Fitting an antibody to an arginine-rich face of a YlxR protein

Arginine presents a mixed chemical problem. Its tip is positively charged and donates hydrogen bonds, while its long stem and flat faces can rest against nonpolar groups. This site, on a YlxR family protein from Propionibacteriaceae, was crowded with arginines, and an antibody Fv had to accommodate them together.

The target sequence: MTTRPQRTCVGCRHVDDPANMARYVLVDGVVVADPTGHAQGRGAHVHVDDECWKRAVSGGFARSFRARVVVRSACQERLSAR

The starting heavy and light chains: VH: EVQLQESGPGLAKPSQTLSLTCSVTGSSFTNADWNWIRKFPGNKLEYMGYIDDEGNIYYNPSLKSQISITRDTSKNHYYLQLNSVTTEDTATYYCARTDDPEGGLDVWGTGTTVTVSS VL: DIVLTQSPASLPVSLGQRATISCRASKSVTIGQFSFLHWYQQKPGQPPKPLIYLGSNLHSGVPARFSGSGSGTDFTLNIHPVEEEDAATYYCQHDIDGSWTFGGGTKLEIK

A model of the two together, with the target as the first chain:
């Protein structure tokens, strides 16, 4: 039995299953979505939810990456229908 | 309760590699960053680097050519290696946790002093 | 690198009075509403202990007589009322933009 690691959403700061979140990485100061989970480097996880996204953009990404970031409007991942 | 404890050689000679261990109890490595900091004679603190819960590593650029941080999840230890040390690396070395995403250094080890001299 | 300059370096204060410690950054450590500036207390023979994170938030177990304020480049740690156990060295620290530095420290002494 494999226990999936839990992740903290950088928007709302709640711990949850990463299946409910999208992973982002920082590339040359720009936040980039990592839909496959394979991008190298520190990841930031955000619930697929507009409130969590707003909080991530307003400071949560910078807090998690400990860096100034650029977030473009088209960056947000949407949860696939299940 | 999370507790961190450093261990190291106490003494090292110039040009050698310094190796330190941080033993972590009361927590797994999840949802946190695991840091190394040192305090020089004269009470100046220097942040050295971290390893995060996915195994990603960050090094202070001033140390990048010398420093290596690794972990052993089965022993619940993480490590600092500093190559080619000089007397200027004499310091008290601390391991410390950052609780992601709060930031800051919320749990510190007790520190281990390393003197580098010929 | 962002340089943090603490003042004063030494701060004698009477019991019950207010201690005010300044930390000035050479470049802003604030992004949006979050200031990436933290405060620590260190007593001789002990590791640093966290006091304040993100400019103004008290760490768990820290007495309410400690407070942090400021944004951008100018930050303040206040202790009021000062108690005997507050004699220590206080450090500010930032952790943003790939540059993590500490201030030089302020030694609080009870006179």
């Amino acid at each position: 039995m494999t226990t999936r690691p839990q992740r903290t959403c950088v928007g709302c700061r709640h711990v949850d299953d990463p299946a409910n979140m999208a992973r982002y990485v920082l590339v040359d100061g720009v936040v980039v979505a990592d839909p496959t989970g394979h991008a190298q480097g520190r990841g930031a996880h955000v619930h697929v939810d507009d409130e969590c996204w707003k909080r991530a953009v307003s400071g949560g990404f910078a807090r998690s990456f400990r860096a100034r970031v650029v977030v473009r409007s088209a960056c947000q991942e949407r949860l696939s229908a299940r | 309760e999370v507790q961190l404890q450093e261990s190291g050689p106490g003494l090292a000679k110039p040009s050698q590699t310094l190796s330190l261990t941080c033993s972590v109890t009361g927590s797994s490595f999840t949802n946190a960053d695991w840091n190394w900091i040192r305090k020089f004679p004269g009470n100046k603190l220097e942040y050295m680097g971290y390893i995060d819960d996915e195994g990603n590593i960050y090094y202070n650029p001033s140390l990048k050519s010398q420093i290596s941080i690794t972990r052993d999840t089965s022993k619940n230890h993480y490590y600092l290696q500093l190559n080619s040390v000089t007397t200027e690396d004499t310091a008290t070395y601390y391991c410390a946790r950052t609780d992601d995403p709060e930031g800051g250094l919320d749990v510190w080890g007790t520190g281990t002093t390393v003197t580098v001299s010929s | 690198d962002i340089v943090l300059t603490q003042s004063p370096a030494s701060l004698p204060v009477s019991l019950g009075q207010r201690a005010t410690i300044s930390c000035r950054a050479s470049k802003s450590v604030t992004i949006g509403q979050f200031s990436f500036l933290h405060w620590y207390q260190q007593k001789p023979g002990q590791p640093p202990k966290p006091l304040i994170y993100l400019g103004s938030n008290l760490h768990s177990g820290v007495p309410a007589r400690f407070s942090g304020s400021g944004s951008g480049t100018d930050f303040t740690l206040n202790i009021h009322p000062v108690e005997e156990e507050d004699a220590a060295t206080y450090y500010c620290q930032h952790d943003i933009d790939g540059s993590w530095t500490f201030g030089g420290g302020t030694k609080l002494e009870i006179k």

Numbering runs sequentially along each chain, and residues not marked heavy or light belong to the target. Nothing here was measured: the structures were predicted, and each outcome came from comparing modelled interfaces. Every mutant was judged against the parent sequence, meaning the best design up to that point.

The first mutant combined heavy N31E and heavy E102D. Heavy N31 had hydrogen-bonded to T8, including its backbone, while heavy E102 only grazed R63. Predicted affinity was essentially unchanged, and neither substitution was kept. The glutamate preserved the T8 bonds and packed against R7 and T8, and the aspartate formed a salt bridge with R63, without evident net benefit.

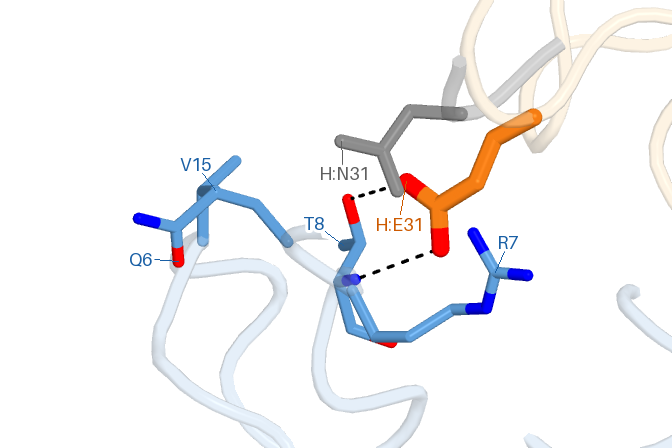
Heavy N31E beside Q6, R7, T8 and V15, with the old side chain gray, the new one orange and target residues blue. Each close-up shows one of several predicted models, with close polar atoms joined by dashes; only those that persist from model to model count as bonds in the text.

Heavy E102D was next paired with heavy T30S and heavy P101T. Heavy T30 had brushed Q6, and heavy P101 had packed on R13 while its backbone bonded to R63. The calculation was indifferent, so the parent stayed. The threonine kept the backbone bond but not the packing, the aspartate scarcely reached R63, the serine made no lasting contact, and heavy D100 lost its salt bridge to R42.

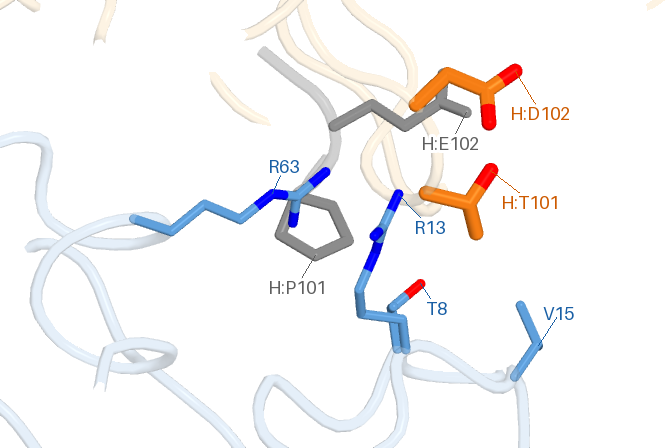
Heavy P101T and E102D near T8, R13, V15 and R63, with the old binder overlaid on the new pose.

Heavy T98K, light F36R and light W100Q altered the surroundings of R66. Heavy T98 had hydrogen-bonded to that arginine, light W100 had packed against it, and light F36 had rested on A62 and R63. This mutant was expected to be a far weaker binder, and no reliable complex emerged. Adding positive charges near arginines while removing aromatic surfaces was a plausible cause.

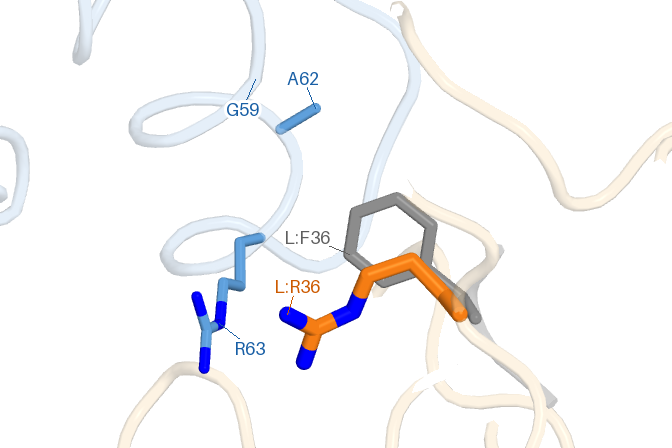
Light F36R near G59, A62 and R63, overlaid on the earlier design's pose.

Heavy P101G and light D95G removed side chains that had packed on R13 and R66, respectively. The pair was strongly disfavored by the calculation, which could not place the antibody with confidence. Glycine offers little packing surface and loosens a loop, and either effect may have mattered.

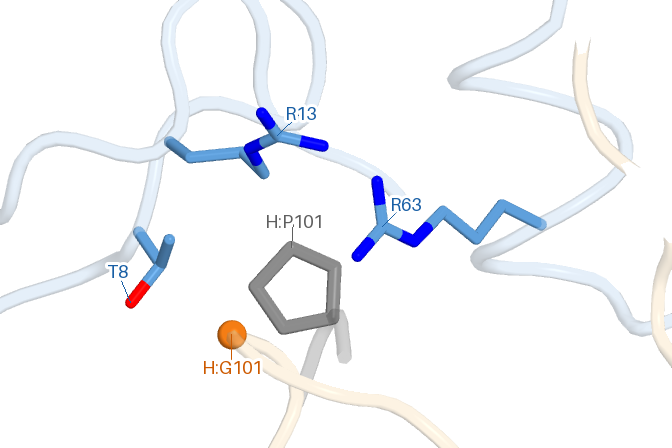
Heavy P101G near T8, R13 and R63, overlaid on the earlier design's pose.

Another mutant joined heavy Y58L, at a position without stable target contact, to heavy E102D, at the edge of R63. It was expected to enhance affinity and became the parent sequence. Heavy D102 now formed salt bridges with R13 and R63, although heavy E54 lost a bond to the G43 backbone. The charge pairing may have helped, but the same aspartate had appeared in mutants that brought no gain, and the leucine, still out of contact, could have acted indirectly.

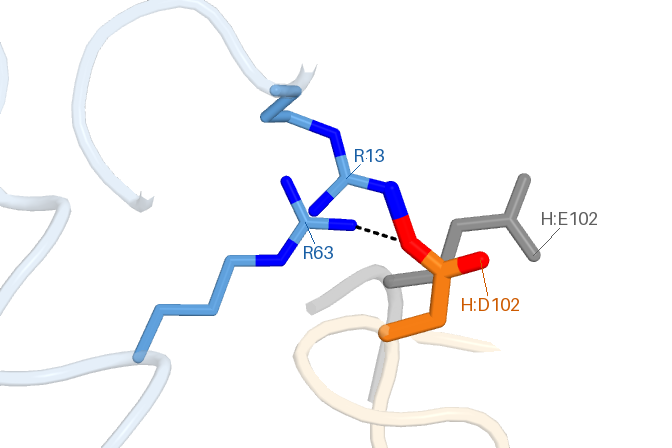
Heavy E102D with R13 and R63.

Light F34H and light D95Y followed. Light F34 had lain against G59 and R63, and light D95 against R66. The result was a much poorer predicted binder with no trustworthy pose. Histidine may have been too polar for its patch, or tyrosine too bulky beside R66.

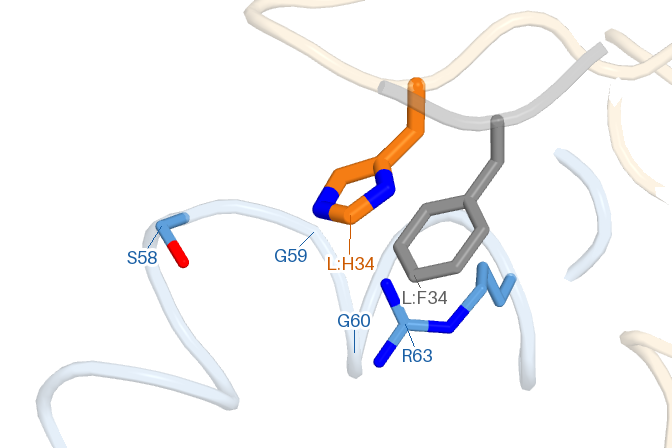
Light F34H near S58, G59, G60 and R63.

Heavy D99Y, heavy P101T and light D97H were tried together. Heavy D99 had no persistent contact, heavy P101 touched R13, R63 and S64, and light D97 held R66 backbone to backbone while forming a salt bridge with R68. The combination was computed to be favorable, and all three were carried forward. The threonine hydrogen-bonded to R13, the tyrosine skimmed V15, and the histidine kept the backbone bond but not the salt bridge. The new hydroxyl bond may have contributed, though the threonine had earlier been part of a neutral mutant.

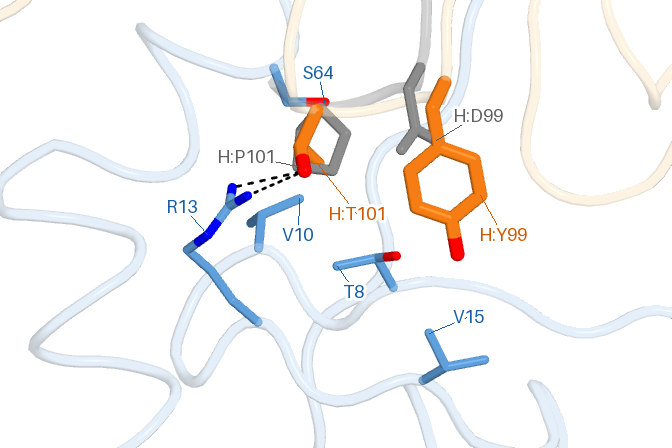
Heavy P101T and D99Y among T8, V10, R13, V15 and S64.

Heavy S28T and light Q33E changed residues with no regular target contact, and the accompanying heavy D100G replaced one that now barely reached T8 and R42. This mutant was expected to be a stronger binder and became the parent. The new residues made almost no contact, but heavy T101 moved its hydrogen bond from R13 to R63, and light W100 packed on R66. Glycine may have let the loop settle differently, while glutamate may have suited the positive surface from a distance.

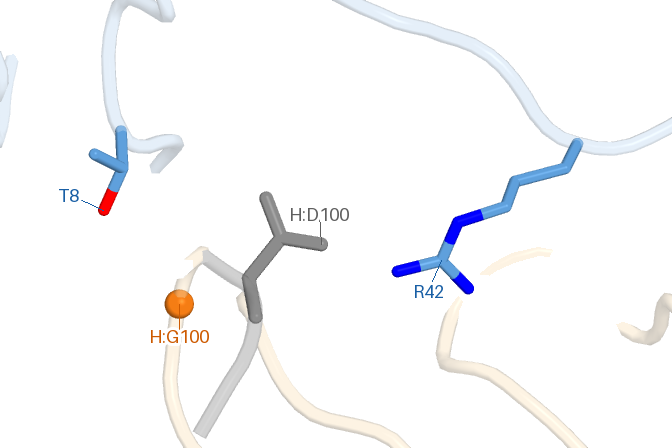
Heavy D100G near T8 and R42.

Light L54M and light W100F replaced a leucine that brushed R63 and a tryptophan that rested on R66. Affinity was expected to stay about the same, and the parent was retained. Methionine packed on R63 and phenylalanine on R66, suggesting some tolerance for similar nonpolar groups.

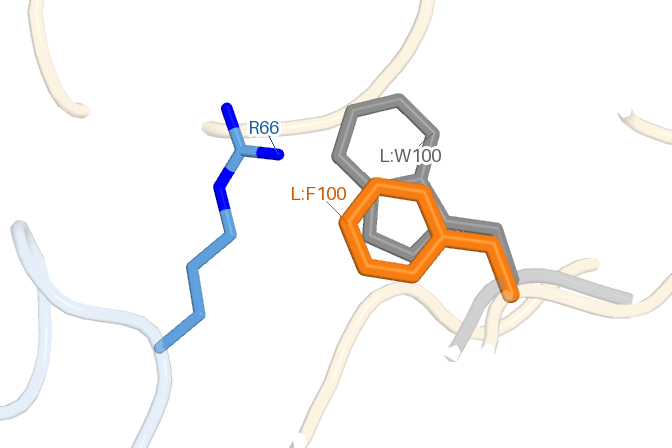
Light W100F beside R66.

Next came heavy N31L and heavy Y99N. Heavy N31 had packed on Q6 and R7 and bonded to T8, while heavy Y99 lay just within reach of V15. The substitutions were expected to reduce affinity sharply. Leucine packed on R7, T8 and V15 but made no hydrogen bonds, the new asparagine grazed R66, and heavy T101 lost a bond to R63. Since glutamate at heavy 31 had preserved both the T8 bonds and predicted affinity, losing those bonds was a likely contributor.

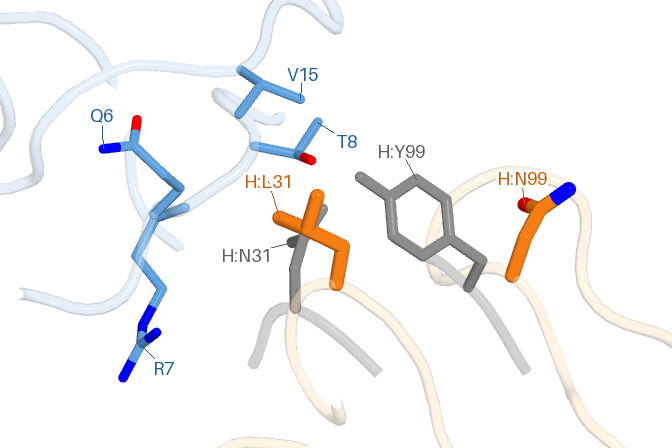
Heavy N31L and Y99N near Q6, R7, T8 and V15.

Heavy D33S, heavy D102H and light F34D arrived together. Heavy D33 had formed salt bridges with R42 and R66, heavy D102 had paired with R63, and light F34 had covered G59 and R63. The calculation heavily disfavored this mutant and found no dependable pose. A new aspartate apparently could not make up for removing paired carboxylates and an aromatic ring.

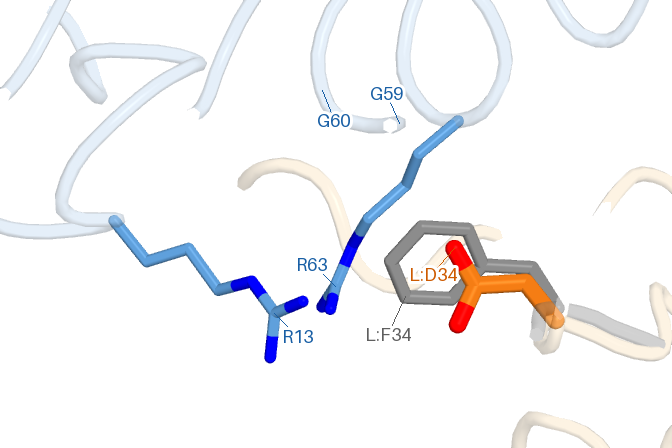
Light F34D near R13, G59, G60 and R63, overlaid on the earlier design's pose.

Light F36W and light L54Y enlarged a residue packed on R63 and R66 and another that just touched R63. The change was computed to be very unfavorable. Both rings packed on R63, with the tryptophan also reaching A62 and R66, but heavy T101 lost its hydrogen bonds to R63. The added bulk may have disturbed that pairing.

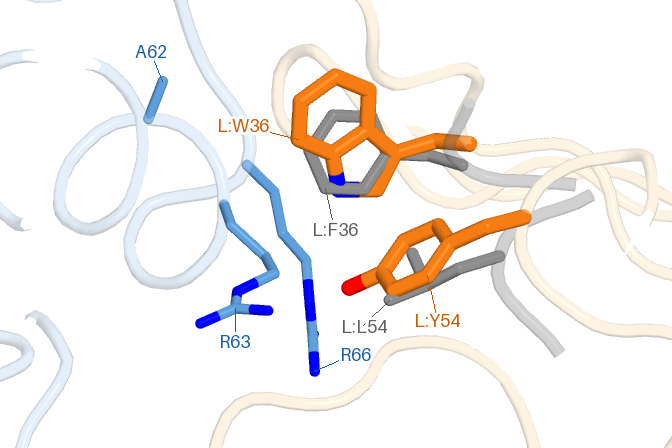
Light F36W and L54Y with A62, R63 and R66.

Light D95N was combined with light H97D, which restored the starting residue. Light D95 had by then both packed and formed a salt bridge with R66, and light H97 had bonded to its backbone. This was a better predicted binder and became the parent. The asparagine kept only the packing, the aspartate kept the backbone bond without regaining R68, and light W100 drew away from R66. These contacts did not explain the gain.

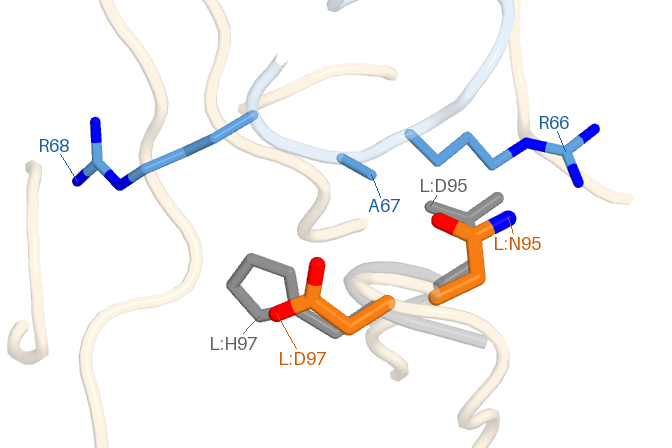
Light H97D and D95N beside R66, A67 and R68.

Heavy E54K, heavy T98N and light L54F replaced a salt-bridge partner of R23 and residues making glancing contact with R66 and R63, respectively. A far weaker binder was predicted, with its placement uncertain. Charge reversal beside R23 was the obvious suspect, though it was not tested alone.

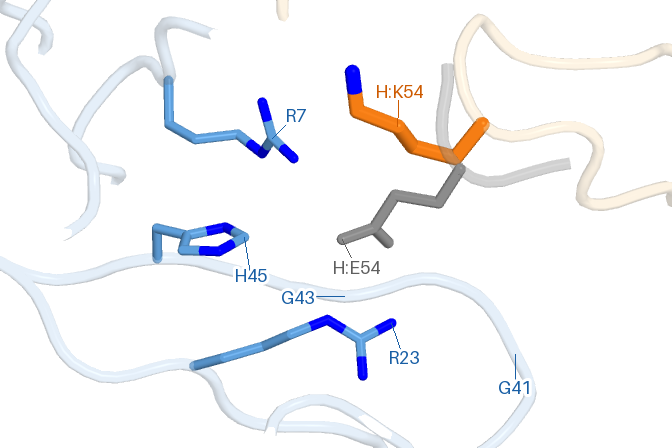
Heavy E54K near R7, R23, G41, G43 and H45.

Heavy Y50R, light I31Y and light W100Y formed another mutant. Heavy Y50 had hydrogen-bonded to R42, light I31 had packed on A67 and R68, and light W100 had skimmed R66. The set was expected to reduce affinity greatly. Light Y31 packed on A62 and R68 and bonded to the V69 backbone, and light Y100 stayed marginal, but heavy R50 sat close to R42. Repulsion between those arginines probably outweighed the new contacts.

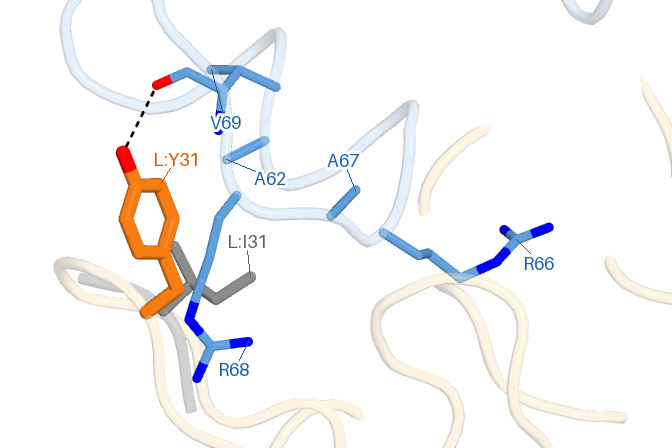
Light I31Y near A62, R66, A67, R68 and V69.

The best design overall carried heavy S28T, Y58L, D99Y, D100G, P101T and E102D, with light Q33E and D95N. It was a far better predicted binder than the start, with a confidently modelled interface.

Its sequence: VH: EVQLQESGPGLAKPSQTLSLTCSVTGSTFTNADWNWIRKFPGNKLEYMGYIDDEGNILYNPSLKSQISITRDTSKNHYYLQLNSVTTEDTATYYCARTYGTDGGLDVWGTGTTVTVSS VL: DIVLTQSPASLPVSLGQRATISCRASKSVTIGEFSFLHWYQQKPGQPPKPLIYLGSNLHSGVPARFSGSGSGTDFTLNIHPVEEEDAATYYCQHNIDGSWTFGGGTKLEIK

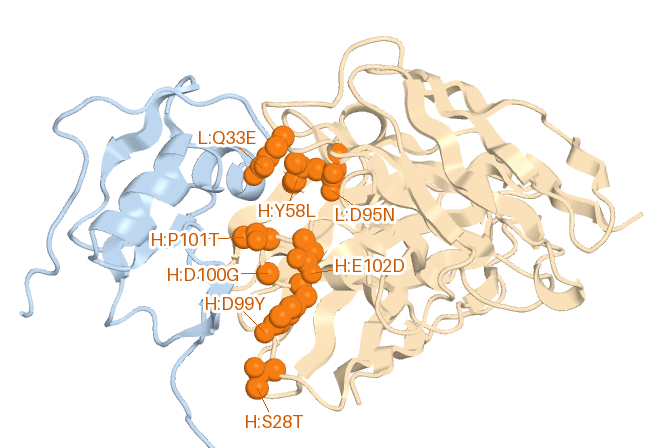
The final complex, with the target pale blue, the binder pale orange and side chains that differ from the start as orange spheres.

Although no substitution was tested alone, the predictions favored carboxylates placed directly against arginines: heavy D33 at R42 and R66, heavy D53 at R7, heavy E54 at R23 and heavy D102 at R63. Hydrogen bonds complemented these, from heavy N31 to T8, heavy Y50 to R42, heavy N56 to G41, heavy T101 to R63 and the light D97 backbone to R66. The light chain mainly supplied packing, through phenylalanines at 34 and 36 around R63, isoleucine at 31 against A67 and R68, and a compact, neutral asparagine at 95 beside R66. The calculations argued against positive charges facing the arginines, stripping away paired carboxylates, a nonpolar residue at heavy 31, polar replacements for the phenylalanines, and larger rings crowding R63.